Shaping a minibinder against a Sphingobium DUF4163 protein

The starting design is a 79-residue minibinder that lays its second and third helices against a DUF4163 domain-containing protein from an unclassified Sphingobium. The structures and the effects of each mutation are all computed, not measured.

Target: MPPAPKVPMAKAFAADDSTDVLEFKYSYPAAAAAVPDIVASLTDDMKTNKAAALKAAKSDQASAKESGFPFHTHSYQTQWTVEAATPRLLGLLAESYFYTGGAHGMTGYKTLLWDKIAKREVSIDDMTISRNALATVITPEFCKRLNDARAEKRGAPVASADSEFDRCVDPLKQTIVPISKDGKTVDQLLIVIGPYEAGPYAEGSYEIALPVDRALLSTIKPEWRDAFAKG

Starting binder: LEKLFEDARKALQKMAERFKKEGPKAKEAQEKEFHDFREIFMKRLMEKVKEQGSLLAMPNAVRKANQILNPLRYFIESQ

A model of the two together, with the target as the first chain:
Amino acid sequence: MPPAPKVPMAKAFAADDSTDVLEFKYSYPAAAAAVPDIVASLTDDMKTNKAAALKAAKSDQASAKESGFPFHTHSYQTQWTVEAATPRLLGLLAESYFYTGGAHGMTGYKTLLWDKIAKREVSIDDMTISRNALATVITPEFCKRLNDARAEKRGAPVASADSEFDRCVDPLKQTIVPISKDGKTVDQLLIVIGPYEAGPYAEGSYEIALPVDRALLSTIKPEWRDAFAKG
Amino acid sequence: LEKLFEDARKALQKMAERFKKEGPKAKEAQEKEFHDFREIFMKRLMEKVKEQGSLLAMPNAVRKANQILNPLRYFIESQ
Repeated sequence: MPPAPKVPMAKAFAADDSTDVLEFKYSYPAAAAAVPDIVASLTDDMKTNKAAALKAAKSDQASAKESGFPFHTHSYQTQWTVEAATPRLLGLLAESYFYTGGAHGMTGYKTLLWDKIAKREVSIDDMTISRNALATVITPEFCKRLNDARAEKRGAPVASADSEFDRCVDPLKQTIVPISKDGKTVDQLLIVIGPYEAGPYAEGSYEIALPVDRALLSTIKPEWRDAFAKG
Repeated sequence: LEKLFEDARKALQKMAERFKKEGPKAKEAQEKEFHDFREIFMKRLMEKVKEQGSLLAMPNAVRKANQILNPLRYFIESQ
């Protein structure tokens, strides 16, 4: 039974507010725009980051003028996407790119996870029995899949645990994104690892998908298990 | 976080003094040593930023890191 529309459909949001010192872009999808508390949160996030980025760009412009070095326009760009849209959970991922002068920019990630029933933001910690329970179950498979991804990018198996970029990283310290392919349940956790953390900058980001299986499901709090696929 | 930056400043200062004495014929080795230092420094910076959870930590931390790294990068390039 399809839900009846009760309110006007919200539109995706996009702002492009670029100046001579800062290219600033910020966007979020219609699904986010449909939730007033999310709009309030993202509007505050946008305004805070724009003000900070503009202040930094103006400071660097003044310093470049004083020192006689060229100034390069800064950039700050954020794009939110829907990664899970189920009856219980709206999962949003932000990818932010920023450039502040130098050889290259940087990419960061964060999530906004929304409990559609309780009408509040929720965290991975809120959905799981504990961080330790989740970590214990997922870390072996995560490290294996990370090393497979490293081997693909490097053209050779991971060689030695002595290198900073050959050891596994803690998946609980990364961005964890619930994924729903069918729009009914979360069927994967995607672990997104930014540049520099699991490899040198040239290797970029790593995205490691972990299917929801019986072991992972056992780490989910009972009240949340129906929101996840049955492994 | 401030300790990571201070340790980096000290290491880069020593590196700059040594590179100046070595001169331009060592430029390729200097570029590699600086590159390797930057890769590890940035890895640790990103890990530290995530531990602190600050709303604006990553862009500001990267900006400050570039301010610390760039003088030696420019020196090596100019040789």

On binder helix 2, Glu39, Met42 and Lys43 meet a patch formed by target Glu164, Phe165, Tyr196 and Glu197. On helix 3, Met58, Pro59 and Val62 gather around target Phe98, Arg63 pairs with target Asp60, and Asn66 reaches the loop at target Gly101. Each step mutates the best binder so far, called the parent.

Q: Binder Lys43 lies against target Glu164, Phe165 and Tyr196, and binder Pro59 against target Phe98. If K43H and P59V are the only changes, does predicted binding stay the same?

A: No, it increases, and this design becomes the parent. His43 keeps a hydrogen bond to the target's Glu197 backbone and adds bonds to Glu164 and the Tyr196 backbone. Val59 still touches target Phe98 and may suit a helix better than proline. Either mutation could be responsible.

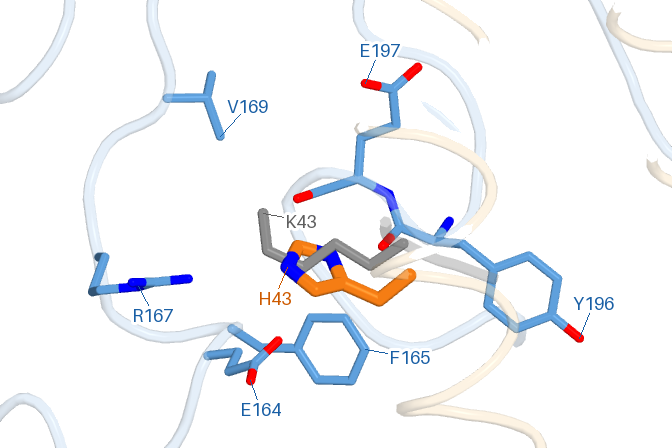
K43H near target Glu164, Phe165, Tyr196 and Glu197, with the old side chain gray, the new one orange and target residues blue. Here and below, any dashes link polar atoms that lie close in one sampled model; the description keeps to bonds found in a majority of the models.

Q: H43A removes that hydrogen-bonding histidine, and M58L replaces a methionine touching target Phe98. Is the pair predicted to enhance affinity, reduce it or be neutral?

A: Neutral, so the parent stays. Ala43 touches only target Phe165, while Leu58 keeps the contact with target Phe98. The histidine's bonds may be dispensable, or a new bond from binder Glu39 to target Tyr196 may compensate.

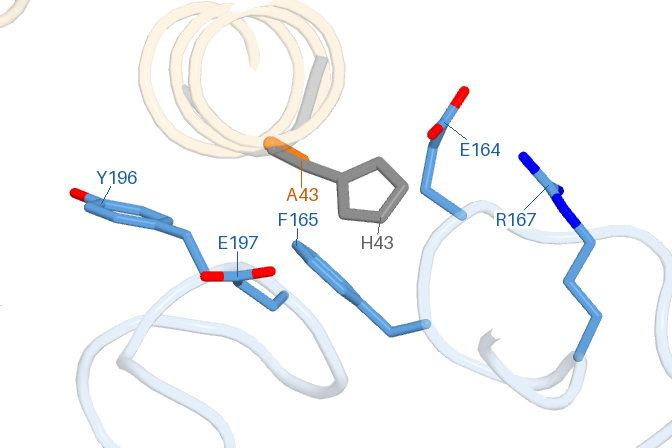
H43A near target Glu164, Phe165, Tyr196 and Glu197.

Q: On binder helix 3, Arg63 forms a salt bridge with target Asp60, and Arg73 rests against target Gly102 and Ala103. With R63P and R73K, would the modelled binder hold on more firmly?

A: No, less firmly, and both are dropped. Pro63 touches target Ala56 and Thr100 but loses Asp60, and Lys73 keeps only target Ala103. The lost bridge and a proline within a helix are both plausible costs.

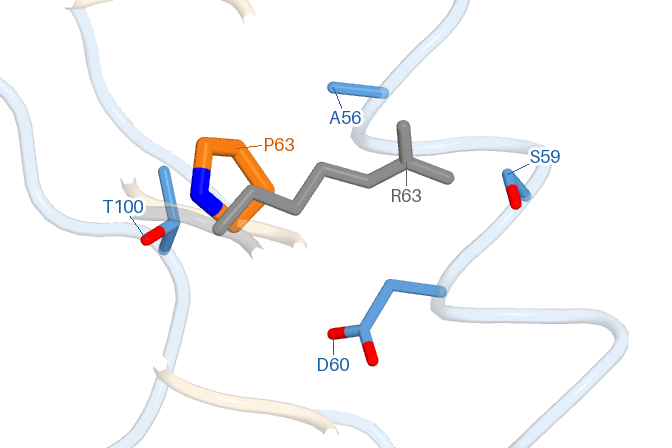
R63P near target Ala56, Asp60 and Thr100.

Q: Binder Met46, on helix 2, touches target Glu197, while binder Arg63 lies across target Ala56, Asp60 and Thr100. Would ordering M46V with R63Y be expected to give a better binder?

A: No, an equivalent one, and the parent stays. Val46 still reaches target Glu197. Tyr63 lies against target Asp60, His74 and Thr100 and bonds to the Asp60 backbone, which may make up for the salt bridge.

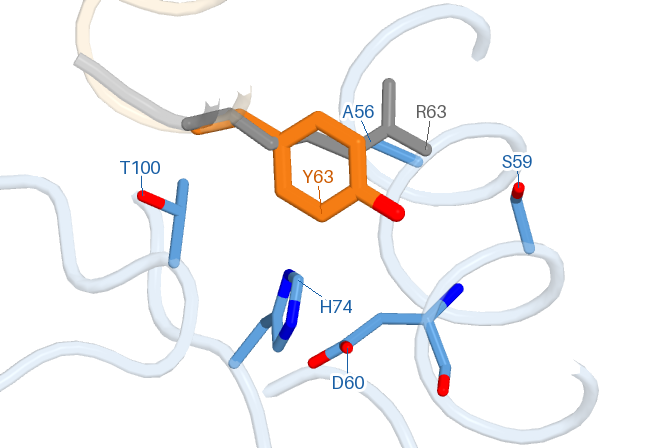
R63Y near target Asp60, His74 and Thr100.

Q: Binder His43 bonds to target Glu164, and binder Val59 touches target Phe98. What is the likely effect of H43A with V59Y?

A: No real change is predicted, so neither is kept. Tyr59 spreads over target Ala53, Ala56, Tyr76, Phe98 and Thr100 and bonds to His74, while Ala43 gives up the histidine's bonds. There appears to be room for a ring at binder position 59, with no evident reward.

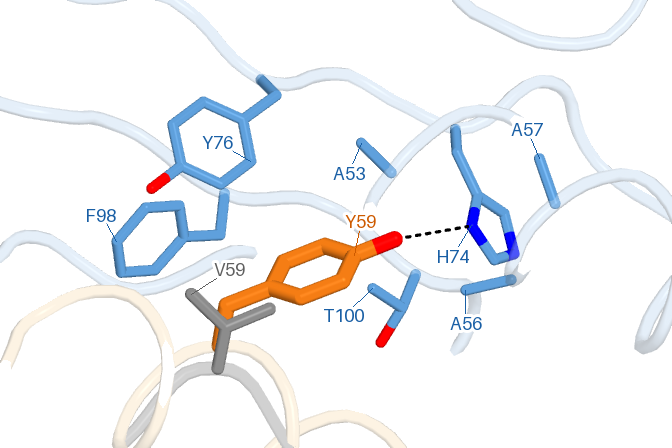
V59Y near target Ala53, Ala56, His74, Tyr76 and Phe98.

Q: Binder Glu39 touches target Phe165, Tyr196 and Pro200 and bonds to the Tyr201 backbone. Binder Asn70, on helix 3, only grazes target Gly101 and Gly102. If E39Y and N70D are the only changes, does predicted binding stay the same?

A: No, it decreases, and the parent stays. Tyr39 still meets target Phe165 and Pro200 but loses the backbone bond, and Asp70 remains peripheral. Binder His43 also loses its bond to target Glu164. A ring may be a poor substitute for glutamate's hydrogen-bond acceptor, though N70D could contribute.

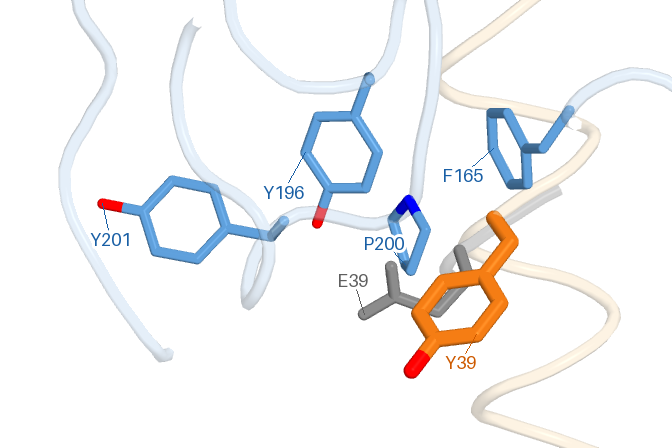
E39Y near target Phe165, Tyr196, Pro200 and Tyr201.

Q: Binder Arg63 pairs with target Asp60, and binder Asn66 bonds to target Thr100 and the Gly101 backbone. Are R63H and N66D together predicted to enhance affinity, reduce it or be neutral?

A: They enhance it, giving a new parent. His63 hydrogen-bonds to target Asp60, and Asp66 to target Thr100 and the Gly102 backbone. Binder Asn70 and Arg73 now bond to the backbone of target Gly101. A short carboxylate plausibly suits the exposed backbone amides of this glycine-rich loop, but the step does not separate the two mutations.

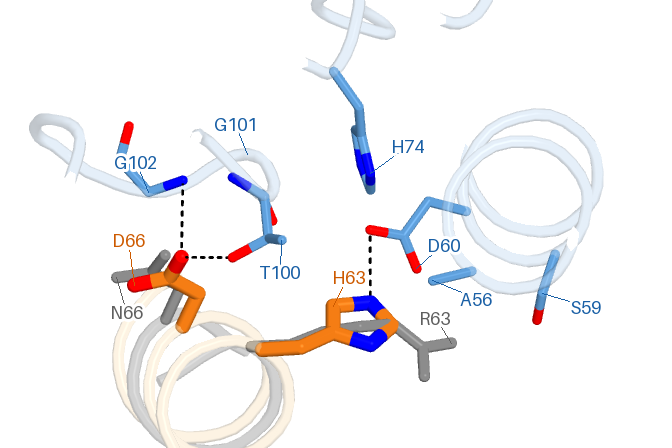
R63H and N66D near target Asp60, Thr100, Gly101 and Gly102.

Q: On binder helix 2, Arg38 skims target Ala103, His104 and Tyr196, and Glu47 forms a salt bridge with target Arg167. With R38Y and E47R, would the modelled binder hold on more firmly?

A: No, about as firmly as before, so neither is kept. Tyr38 settles against target Ala103 and His104, while Arg47 loses the bridge and only brushes target Glu197. The effects may cancel, or both positions may matter little.

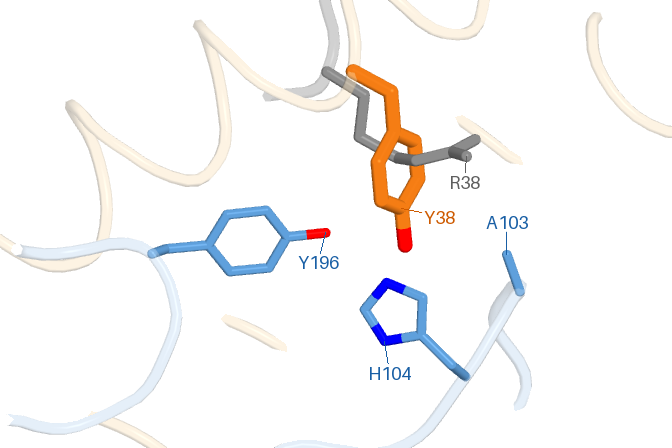
R38Y near target Ala103, His104 and Tyr196.

Q: Binder Leu56, on helix 3, lightly contacts target Thr48, Asn49 and Ala52, and binder Asp66 bonds to target Thr100 and Gly102. Would ordering L56V with D66P be expected to give a better binder?

A: No, a far worse one, and it is discarded. Val56 touches target Ala52, but Pro66 has no lasting contact with the target. Proline cannot reproduce aspartate's hydrogen bonds and may distort the helix, making it the likelier cause.

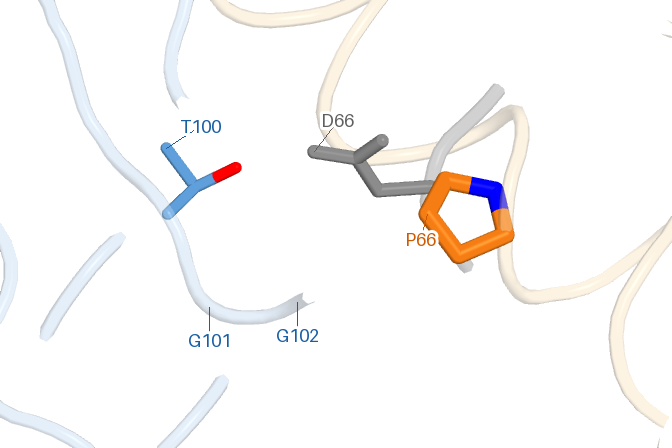
D66P near target Thr100, Gly101 and Gly102.

Q: L56Y enlarges the same loosely engaged leucine, and D66E lengthens the loop-binding aspartate while keeping its charge. What is the likely effect?

A: A large loss in predicted binding, so the parent stays. Tyr56 touches target Ala52, and Glu66 rests against target Gly102 without the hydrogen bonds. Binder His63 and Gln67 also lose their bonds to target Asp60. Charge alone seems insufficient if the carboxylate is misplaced, although L56Y may share the blame.

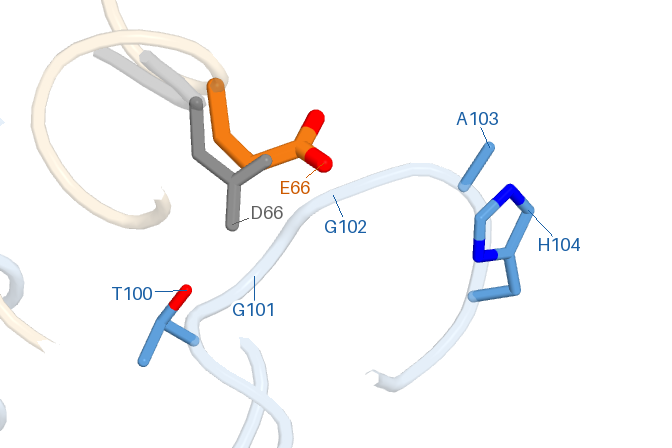
D66E near target Thr100, Gly101, Gly102 and Ala103.

Q: Binder His43 bonds to target Glu164, Tyr196 and Glu197, and binder Asp66 to target Thr100 and Gly102. If H43K and D66N restore the starting residues, does predicted binding stay the same?

A: No, it falls sharply, and neither is kept. Lys43 retains only the bond to target Glu197. Asn66 bonds to target Thr100 but not Gly102, and binder His63 loses its bond to target Asp60. Since earlier designs tolerate losing His43, the exchange of acid for amide looks the more probable cause.

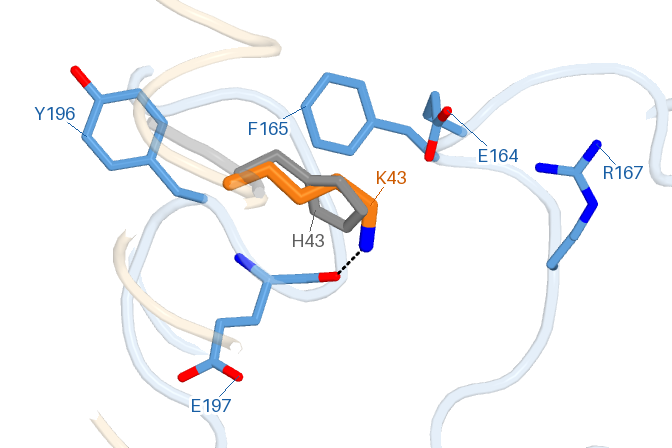
H43K near target Glu164, Phe165, Tyr196 and Glu197.

Q: Binder Lys50, on helix 2, forms a salt bridge with target Glu197, and binder His63 bonds to target Asp60. Are K50E and H63Y predicted to enhance affinity, reduce it or be neutral?

A: Neutral, and the parent stays. Glu50 puts a like charge beside target Glu197, while Tyr63 bonds to target Ser59 and the backbones of Ala56 and Asp60. A polar ring again seems acceptable there, and the charge repulsion is either mild or offset.

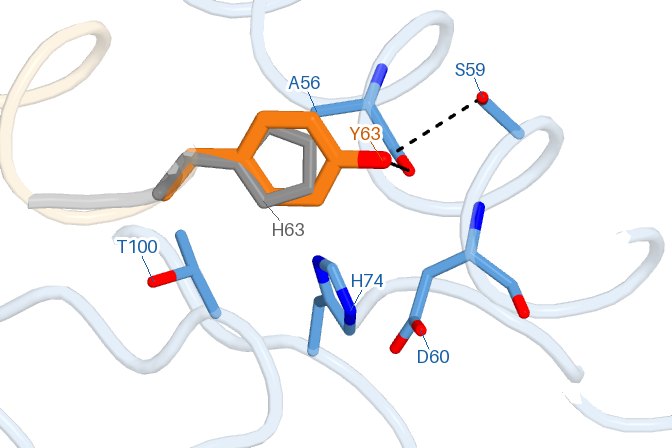
H63Y near target Ala56, Ser59, Asp60 and His74.

Q: Binder Glu47 pairs with target Arg167, and binder Met58 leans on target Phe98. With E47D and M58I, would the modelled binder hold on more firmly?

A: No, about as firmly, so neither is kept. Asp47 loses the bridge and sits near the like-charged target Glu197, and Ile58 scarcely reaches target Phe98. Neither original contact appears essential.

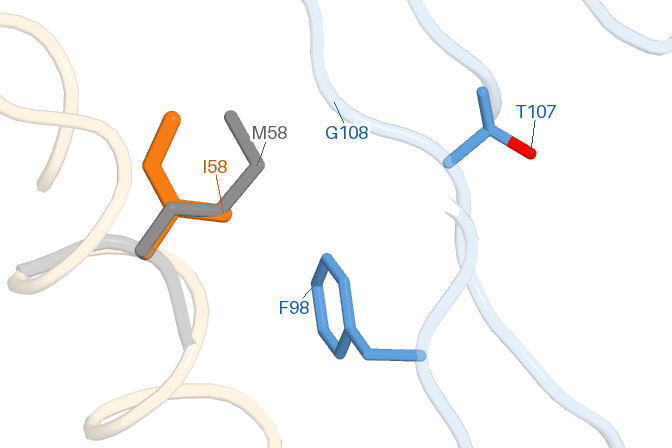
M58I near target Phe98, Thr107 and Gly108.

Q: Binder Met46 touches target Met106 and Glu197, and binder His63 nestles among target Ala56, Asp60 and Thr100. Would ordering M46W with H63R be expected to give a better binder?

A: No, a worse one, and the parent stays. Trp46 extends to target Phe98, and Arg63 restores the salt bridge to target Asp60. However, binder Met58 loses target Phe98, and binder Leu55 loses target Lys110. Tryptophan may crowd its neighbours, but the contacts do not settle the cause.

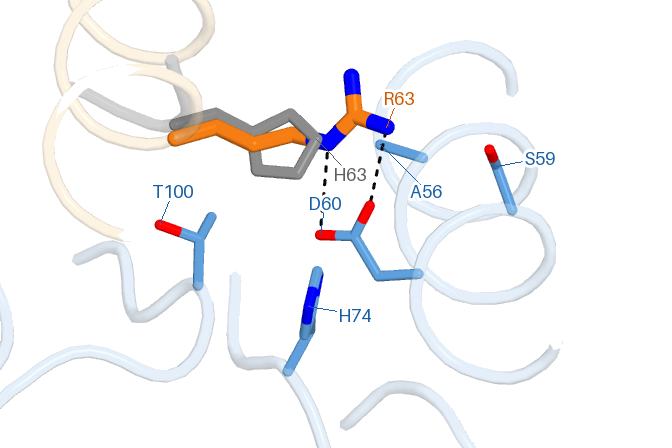
H63R near target Ala56, Asp60 and Thr100.

Q: Binder Glu39 bonds to the backbone of target Tyr201, and binder His63 to target Asp60. What is the likely effect of E39W with H63V?

A: A large loss in predicted binding, so both are dropped. Trp39 lies against target Phe165 and Pro200 without the backbone bond. Val63 touches only target Thr100, and binder Gln67 also lets go of target Asp60. Losing polar anchors on both helices probably explains the fall.

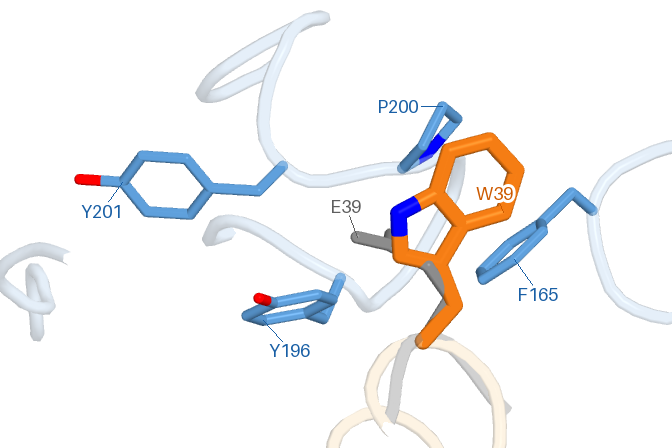
E39W near target Phe165, Pro200 and Tyr201.

Q: Binder His43 bonds to target Glu164, Tyr196 and Glu197, and binder Glu47 pairs with target Arg167. If H43F and E47G are the only changes, does predicted binding stay the same?

A: Yes, roughly, and the parent stays. Phe43 fits against target Glu164, Phe165, Tyr196 and Glu197 without hydrogen bonds, and Gly47 makes no stable contact. The polar interactions of both positions again look replaceable.

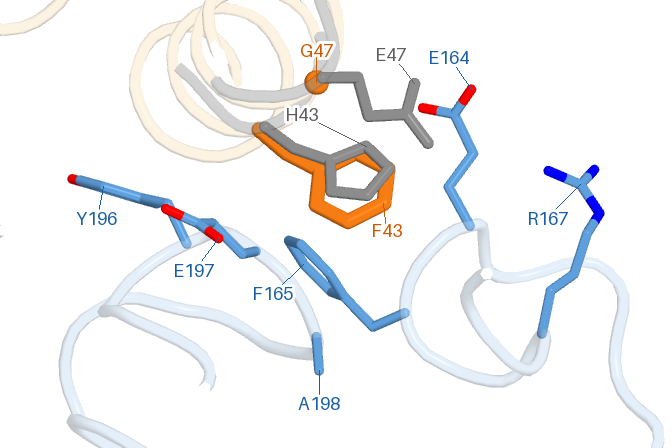
H43F and E47G near target Glu164, Phe165, Arg167, Tyr196 and Glu197.

The best design is the parent from the seventh step, carrying K43H, P59V, R63H and N66D. It is predicted to bind far better than the start, and its interface is modelled with confidence.

Final binder: LEKLFEDARKALQKMAERFKKEGPKAKEAQEKEFHDFREIFMHRLMEKVKEQGSLLAMVNAVHKADQILNPLRYFIESQ

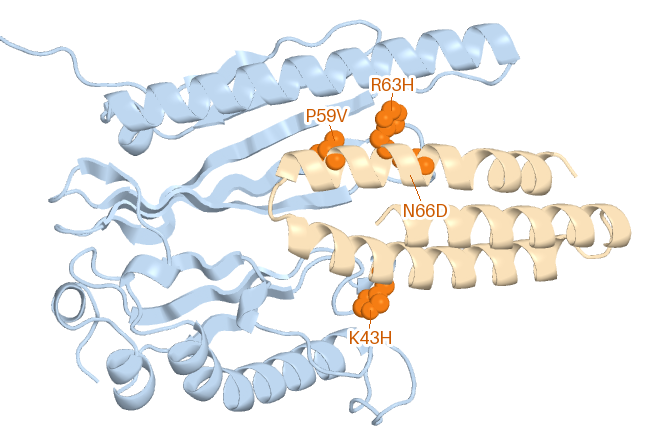
The final complex, with the target pale blue, the binder pale orange and side chains that differ from the start as orange spheres.

The predictions favor a binder whose helix 3 hydrogen-bonds to target Asp60 and the loop from Thr100 to Gly102. Every mutation comes paired with another, so individual roles are inferred, but the clearest preference is for aspartate at binder position 66. Position 63 favors a polar ring that reaches target Asp60, either histidine or tyrosine. Nonpolar side chains at binder positions 58, 59 and 62 cover target Phe98, with some freedom of shape at 58 and 59.

On binder helix 2, the predictions favor keeping Glu39 bonded to the backbone of target Tyr201, while positions 43 and 47 accept varied side chains. They argue against proline, glutamate or asparagine at binder position 66, proline or valine at 63, large aromatic rings at 39, and tryptophan at 46 combined with arginine at 63.